The target is an RNA-binding protein from a Flavobacteriaceae bacterium, or possibly one domain of it: MRADLILWNLRYFKSRTLASQACKNGRIKVLGKSIKPSKEIFIGDKIFINKDQILKDITILKLPKNRIGAKIIDLYRKEEGVINKSNNINIKNISIKRTKGSGRPTKKERREIDKYSVK

The starting design is a helical minibinder of 66 residues: SIEILFERLKYIVKNSYKLYSEEELRKANLKYFRQRAKDLGYSVTKKDVREYLEDLDFYFNYFKNQ

Co-folded model of the target and the binder:
Amino acid sequence: MRADLILWNLRYFKSRTLASQACKNGRIKVLGKSIKPSKEIFIGDKIFINKDQILKDITILKLPKNRIGAKIIDLYRKEEGVINKSNNINIKNISIKRTKGSGRPTKKERREIDKYSVK
Amino acid sequence: SIEILFERLKYIVKNSYKLYSEEELRKANLKYFRQRAKDLGYSVTKKDVREYLEDLDFYFNYFKNQ
């Protein structure tokens, strides 16, 4: 599903045109990079949104087929952080990361071990 | 680094295990994994897919049994 459509359906912008313009202006990022309005978004994606000096990270839980009502929007995405740059009063501590090792080695750790194997 | 995709998997499953069956999550997360790995310039192997799905199954059972 297109990024601009998802942003409109999740009520982050008043119109799809405004959502598309936000993408084109570099206000919407995936994996740290600005995305085109047409970028395909999947369940599990983390989207960075810069709107009206408010910074948000969201995780997509379900793909919205239409513009979603505000009462049920939490079924479709989870907001991870909100920063209001305009007045600093509304600073929320973003739960940036609390993911530590879960007791299972990550793929990175396994690959680092392989690097020490000279042959 | 492709490791960010593996690191996010626990969070994704934690927030979605009640919304989907394990099979539905496997399918959705595999689409996500393949496309975002490609965006990072990584060529996904059959081994990578197997390990990603094994980790998903581990987290799904972990959160389901909480």

The site is a patch of strands and loops on the target. The binder's first helix lies against target Gly44, Lys46, Thr59, Leu61, Lys78 and Glu80, and its second against target Val30, Leu31 and much of the stretch from Lys39 to Asp45. All structures and outcomes here are predictions from a structural model, and none has been tested by experiment. Each round makes one or two replacements in the current lead, the best design up to that point.

## Round 1: Arg8→Lys

Relative to the starting design, Arg8→Lys makes the predicted interaction much weaker. Binder Arg8, in the first helix, hydrogen-bonds to target Thr59 and the backbone of target Gly44, and lies against target Lys46 despite their like charges. With lysine, the model cannot place the binder reliably. Positive charge is evidently not enough, perhaps because lysine's shorter side chain cannot bridge partners as arginine's broad guanidinium group does. Arg8 stays.

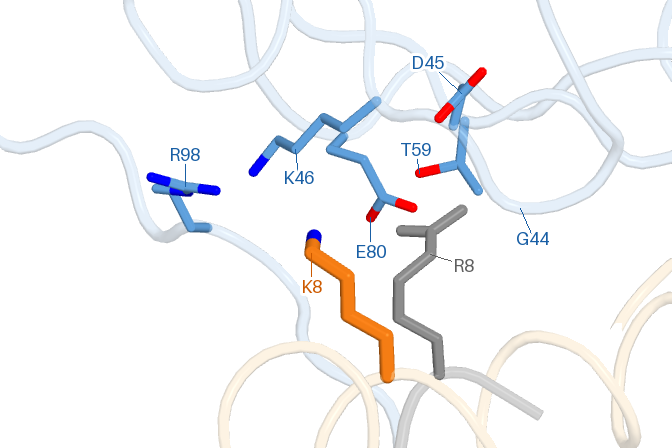
Arg8→Lys near target Gly44, Lys46 and Thr59, with the old side chain gray, the new one orange and the target's residues blue. Only one of the repeated predictions is pictured each time, with dashes for its possible hydrogen bonds; a bond that most other predictions lack is treated as absent in the text.

## Round 2: Arg8→Trp

In the computational screen, Arg8→Trp is predicted to weaken binding greatly, and it is discarded. Again no trustworthy pose emerges. Tryptophan is large and flat, but its rigid ring has a single hydrogen-bond donor and probably cannot reproduce arginine's links to target Gly44 and Thr59.

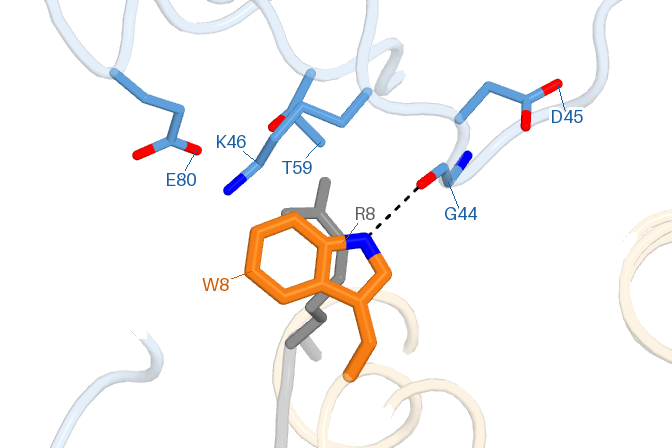
Arg8→Trp beside target Gly44, Lys46, Thr59 and Glu80.

## Round 3: Ala28→Glu

The effect of Ala28→Glu is a large rise in predicted affinity. This position in the binder's second helix rests against target Ile43 both before and after. The pose shifts, however, bringing binder Tyr59 against target Pro105. Glutamate's longer side chain may cover the isoleucine better, and its charge may suit a target rich in lysine and arginine, but it forms no salt bridge, and the contacts explain the gain only in part. This variant becomes the current lead.

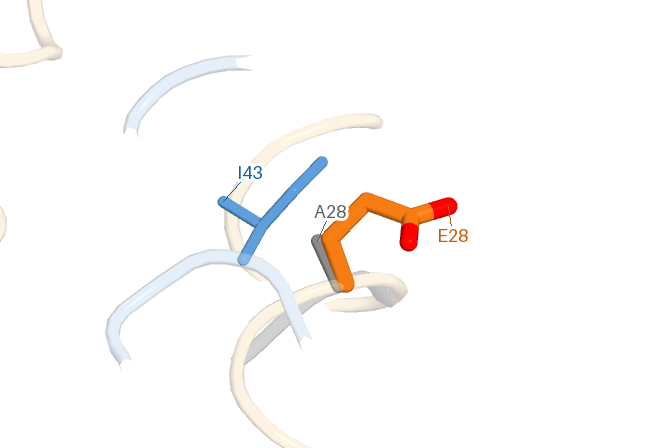
Ala28→Glu beside target Ile43, with the old binder laid onto the new pose.

## Round 4: Tyr20→His

The Tyr20→His variant may well bind more tightly than the current lead, according to the model. In the loop after the binder's first helix, histidine preserves tyrosine's hydrogen bond to the backbone of target Leu61 and also leans on target Lys62. Elsewhere, binder Leu19 reaches target Leu75, and binder Asn29 hydrogen-bonds to the backbone of target Ile43. The smaller ring may let the neighboring helices settle closer. His20 is carried forward.

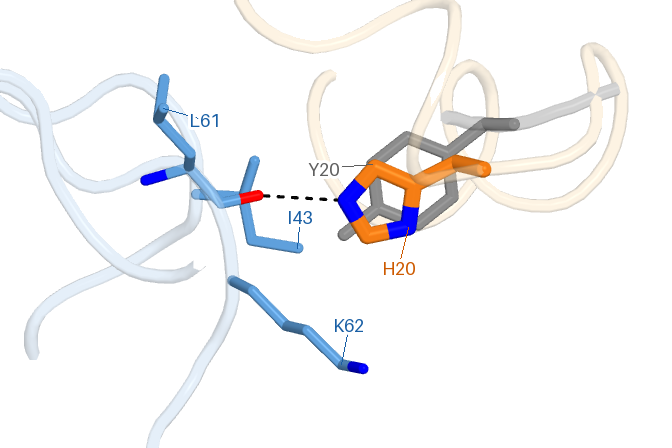
Tyr20→His near target Ile43, Leu61 and Lys62.

## Round 5: Glu54→Ser

Carrying Glu54→Ser, the binder is expected to attach about as firmly as before. Neither side chain makes a lasting contact with the target from this position in the third helix, so removing the charge plausibly costs little and gains little. The current lead stands.

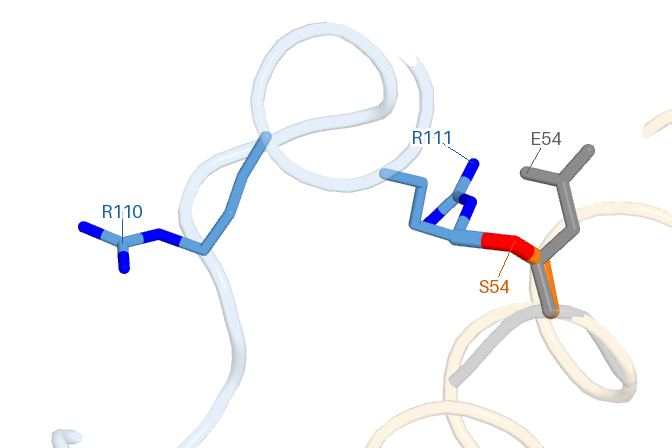
Glu54→Ser, shown with target Arg110 and Arg111.

## Round 6: Ile4→Tyr and Glu54→Ser

Compared with the current lead, Ile4→Tyr with Glu54→Ser makes the modelled interaction neither stronger nor weaker. Tyrosine extends from the binder's first helix to target Leu31, where isoleucine had no regular partner, while Ser54 remains out of contact. Binder Asn15 gains a hydrogen bond to target Lys78, but binder Asn29 loses its bond to target Ile43. These changes may cancel, and neither replacement is kept.

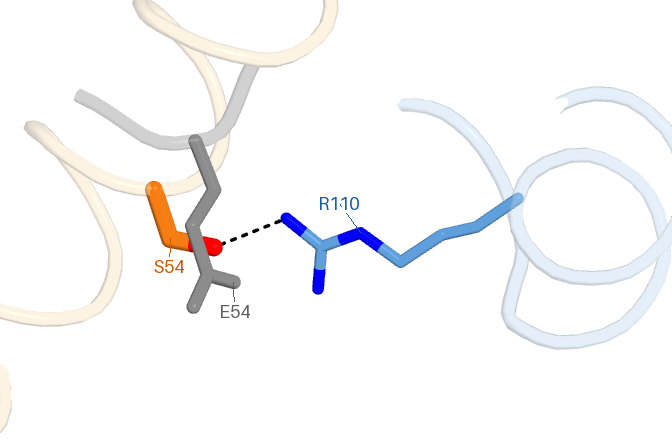
Glu54→Ser, shown with target Arg110.

## Round 7: Asp39→Leu and Glu54→Asp

The screen predicts that Asp39→Leu with Glu54→Asp weakens binding sharply. Binder Asp39, in the second helix, forms a salt bridge with target Lys39; leucine exchanges it for packing against target Leu31 and Lys33. Binder Asp54 only grazes target Arg111, and the hydrogen bond from binder Asn29 disappears. The lost salt bridge is the likeliest cause, although the two replacements cannot be separated. Both are dropped.

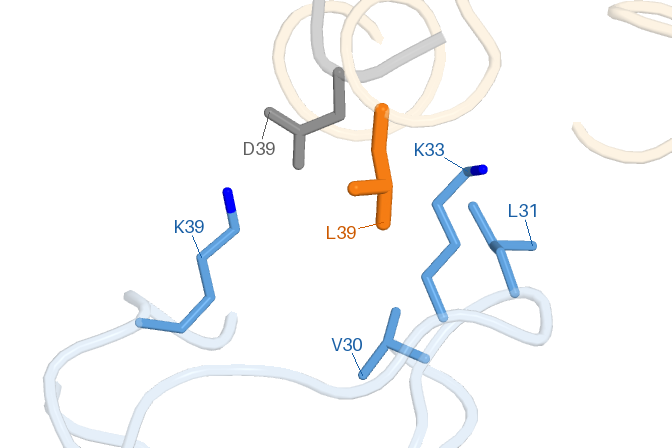
Asp39→Leu among target Leu31, Lys33 and Lys39.

## Round 8: Phe6→Asp and Glu54→Phe

Together, Phe6→Asp and Glu54→Phe lower predicted affinity by a wide margin. In the current lead, Phe6 of the first helix lies against target Arg104, which aspartate scarcely reaches despite its opposite charge. Binder Phe54 finds no steady partner. The pose moves, binder His20 meets target Ile43, and binder Asn29 loses its hydrogen bond. Burying less surface at position 6 or exposing a ring at position 54 could each be costly. The pair is rejected.

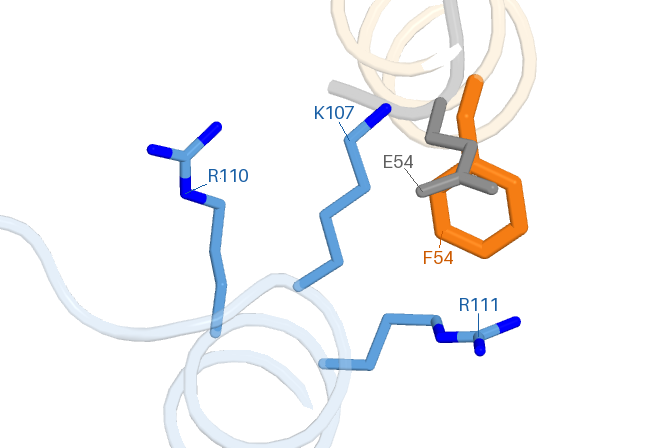
Glu54→Phe, shown with target Lys107, Arg110 and Arg111.

## Round 9: Glu28→Lys and Tyr32→Phe

The variant with Glu28→Lys and Tyr32→Phe may well bind far less tightly than the current lead, by the model's estimate. Both positions lie in the second helix, where Glu28 touches target Ile43 and Tyr32 covers target Phe42, Gly44 and Asp45. The variant has no dependable pose. Reversing a charge next to a basic target may be responsible, as may removing a hydroxyl near polar groups. Neither replacement is kept.

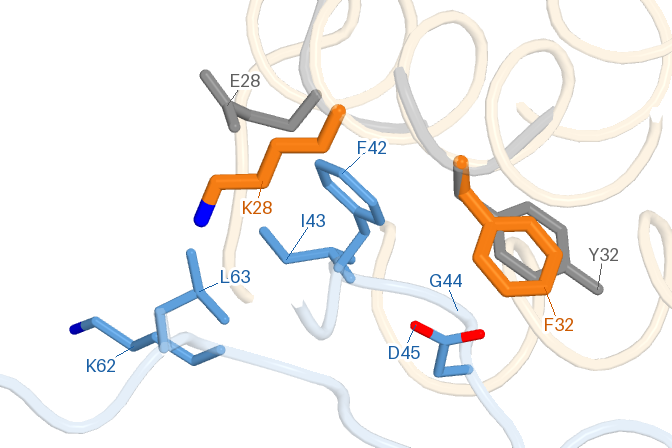
Glu28→Lys and Tyr32→Phe near target Phe42, Ile43, Gly44 and Asp45, with the variant laid onto the earlier pose.

## Round 10: Arg36→Glu

With Arg36→Glu, the binder is predicted to attach much less firmly. Arg36, in the second helix, packs against target Val30, Leu31 and Phe42, hydrogen-bonds to the backbone of target Glu40 and forms a salt bridge with target Asp45, all while tolerating nearby target Lys39. The glutamate variant cannot be placed with confidence, presumably because it offers no hydrogen-bond donor and would repel that aspartate. Arg36 stays.

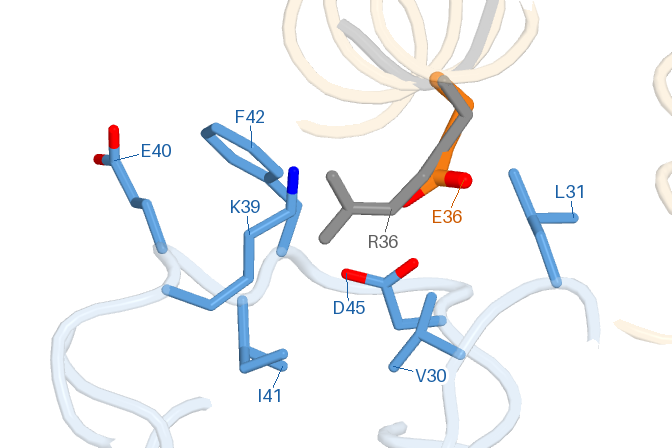
Arg36→Glu near target Leu31, Glu40, Phe42 and Asp45, with the variant laid onto the earlier pose.

## Round 11: Ile12→Val and Asn29→Leu

Relative to the current lead, Ile12→Val with Asn29→Leu makes the predicted interaction stronger. In the first helix, the smaller valine still sits against target Gly44. In the second, leucine trades asparagine's hydrogen bond to the backbone of target Ile43 for packing against that residue. Binder Tyr11 loses a hydrogen bond to target Glu80. A better nonpolar fit may outweigh the lost bonds, though neither replacement can be credited alone. Both enter the current lead.

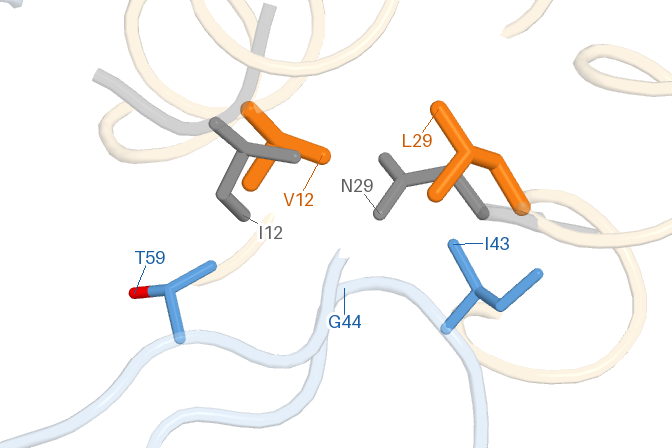
Ile12→Val and Asn29→Leu beside target Ile43, Gly44 and Thr59.

## Round 12: Glu3→Asp and His20→Tyr

In the screen, Glu3→Asp with His20→Tyr is predicted to leave binding essentially unchanged. Near the start of the first helix, Asp3 touches target Arg104 and hydrogen-bonds to its backbone, where glutamate had no stable contact. Binder Tyr20 keeps the bond to target Leu61 and adds packing on target Ile43. As the pose shifts, binder Phe6 and Glu51 also engage target Arg104, but binder Leu19 leaves target Leu75. Since histidine was preferred in round 4, the new contacts may be offsetting its loss. The current lead is retained.

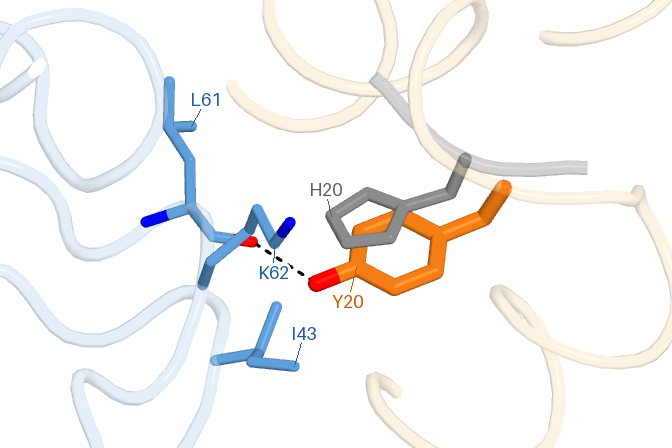
His20→Tyr near target Ile43, Leu61 and Lys62.

## Round 13: Arg36→Met

Arg36→Met brings a steep fall in computed affinity and is not adopted. Methionine is long and flexible, but of arginine's partners it keeps only target Leu31. In the shifted pose, binder Tyr11 and Tyr32 gain hydrogen bonds to target Glu80 and Gly44, and binder His20 touches target Lys62, without making up the loss. No like charge is introduced this time, which suggests that arginine's own interactions are what the site needs.

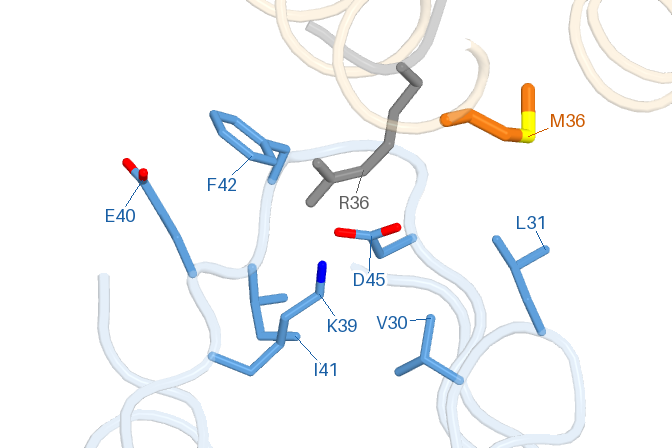
Arg36→Met among target Val30, Leu31, Glu40, Phe42 and Asp45.

## Round 14: Val12→Leu and Leu40→Tyr

The model suggests that the variant with Val12→Leu and Leu40→Tyr may well bind much less tightly than the current lead. Binder position 12 still meets target Gly44, and position 40, in the second helix, still meets target Leu31. Yet the pose changes: binder Tyr32 parts from target Phe42, and binder Arg36 from target Val30, while binder Phe6 and Tyr11 gain contacts. Either larger side chain might be prying the second helix from its seat. Both are discarded.

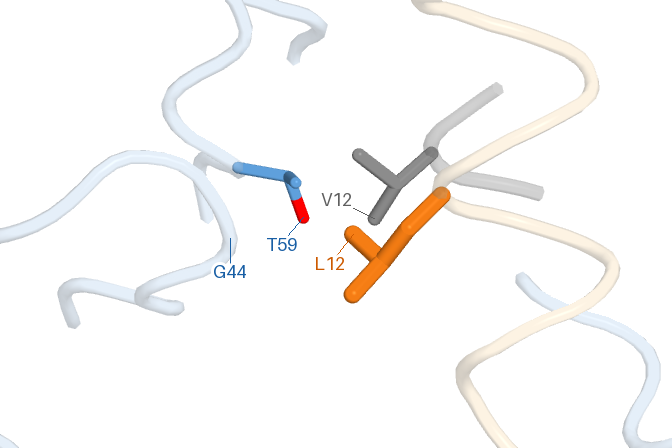
Val12→Leu beside target Gly44 and Thr59.

## Round 15: Glu7→Tyr and Asp39→Val

Carrying Glu7→Tyr and Asp39→Val, the binder is expected to attach far less firmly. Tyr7, at a previously unengaged position in the first helix, reaches target Ser102 and Gly103. Binder Val39 makes a backbone hydrogen bond to target Lys33, but the salt bridge to target Lys39 is gone. Binder His20 and Phe58 gain packing, while binder Tyr32 loses target Phe42. The parallel with round 7 points toward Asp39, though again without isolating it. The current lead is unchanged.

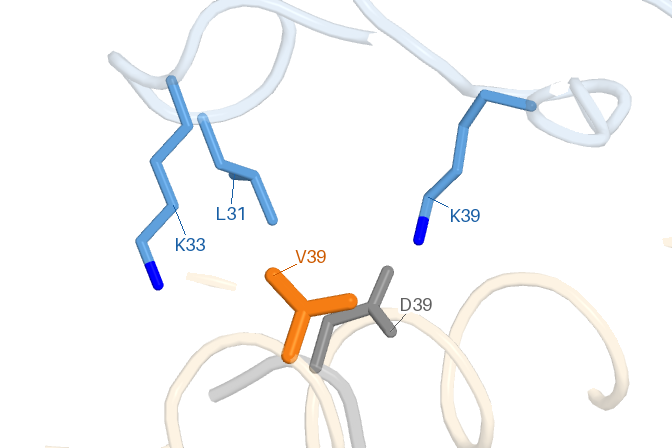
Asp39→Val near target Leu31, Lys33 and Lys39.

## Round 16: Arg8→Tyr and Glu54→Ile

Against the current lead, Arg8→Tyr with Glu54→Ile makes the modelled interaction weaker. By now binder Arg8 also forms a salt bridge with target Glu80. Tyrosine preserves the packing on target Lys46 and the hydrogen bond to target Thr59, but gives up both that bridge and the bond to target Gly44. Binder Tyr11 regains its bond to target Glu80, and binder Ile54 just brushes target Arg110. Tyrosine seems to do only part of arginine's job, though Ile54 may contribute to the decline. Neither is kept.

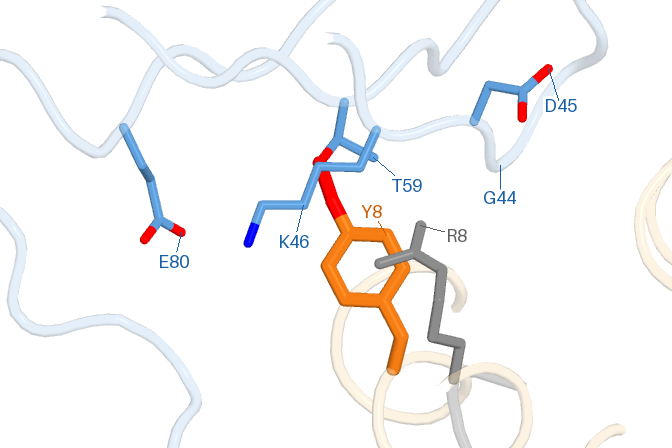
Arg8→Tyr among target Gly44, Lys46, Thr59 and Glu80.

## Round 17: Leu19→Phe and Arg36→Ser

Leu19→Phe with Arg36→Ser is predicted to weaken binding severely. Phe19, in the first helix, contacts target Leu61 and Leu75 just as leucine does. Binder Ser36, in contrast, hardly reaches target Leu31 and Asp45, and arginine's salt bridge and hydrogen bond vanish. Binder Tyr32 loses target Phe42, while binder Tyr11 bonds to target Glu80. Rounds 10 and 13 suggest that losing Arg36 is sufficient explanation, leaving the effect of Phe19 unknown. The pair is dropped.

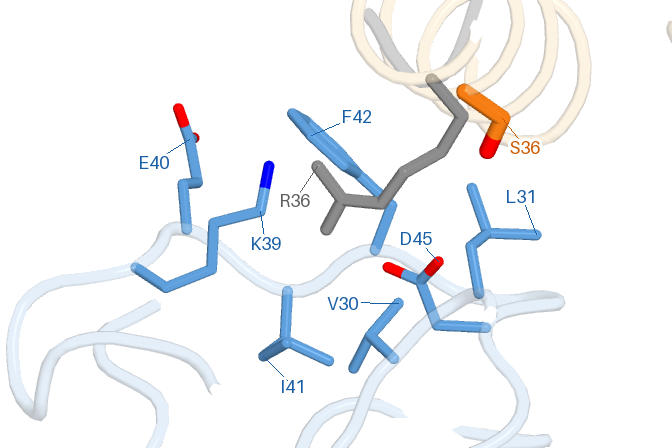
Arg36→Ser among target Leu31, Glu40, Phe42 and Asp45.

## Round 18: Glu54→Ser

Applied to the current lead, Glu54→Ser keeps predicted affinity about the same. This time the serine hydrogen-bonds to target Arg110, where glutamate had no steady contact. Binder Phe6 and Glu51 engage target Arg104, and binder Asp55 touches target Pro105. These additions bring no clear benefit, and the contacts do not show why. The replacement is not kept.

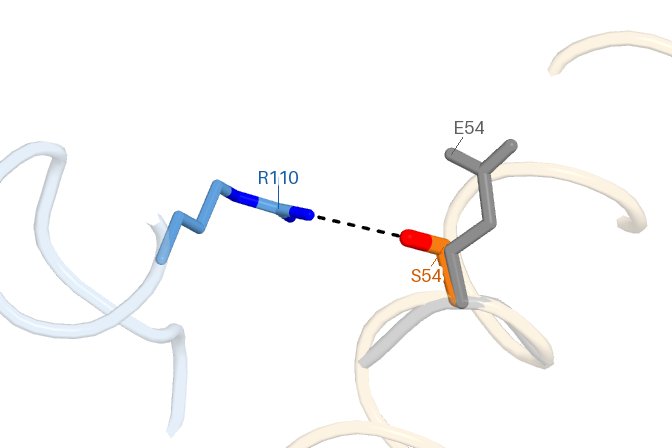
Glu54→Ser beside target Arg110, with the old binder laid onto the new pose.

## What the target favors

The best design overall comes from round 11 and carries Ile12→Val, Tyr20→His, Ala28→Glu and Asn29→Leu. It is predicted to bind much more strongly than the starting design, with a confidently modelled interface. Its sequence is: SIEILFERLKYVVKNSYKLHSEEELRKELLKYFRQRAKDLGYSVTKKDVREYLEDLDFYFNYFKNQ

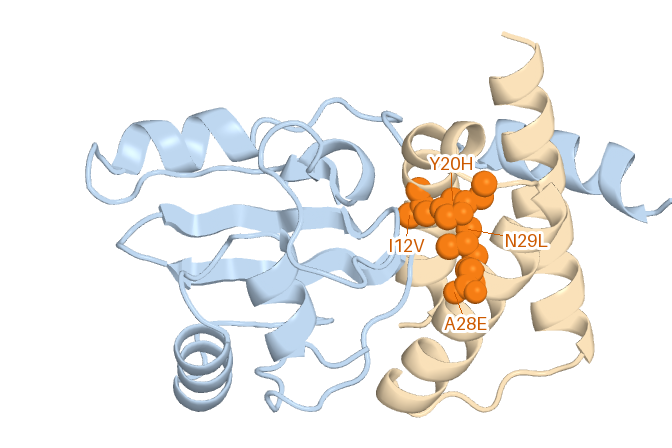
The final complex, with the target pale blue, the binder pale orange and the side chains that differ from the start as orange spheres.

Above all, the predictions favor arginine at binder positions 8 and 36. Arg8 links target Gly44, Thr59 and Glu80, while Arg36 joins packing on target Val30, Leu31 and Phe42 to polar bonds with target Glu40 and Asp45. Every variant lacking either arginine is predicted to bind less well.

Around these anchors, the model prefers glutamate to alanine at binder position 28, beside target Ile43, and histidine at position 20, bonded to the backbone of target Leu61. Val12 against target Gly44 and Leu29 against target Ile43 are favored as a pair. Paired replacements also suggest keeping binder Asp39 opposite target Lys39, and Tyr32 across target Phe42, Gly44 and Asp45. Binder Leu19 and Leu40 supply nonpolar contacts with the target's leucines.

The predictions argue against nonpolar residues at binder position 39, against enlarging positions 12 and 40 together, and against combining Lys28 with Phe32. Extra peripheral contacts from positions 3, 4 and 54 bring no net predicted gain in the variants tried, so preserving the arginine anchors and refining the fit around target Ile43 and Gly44 appears the better course.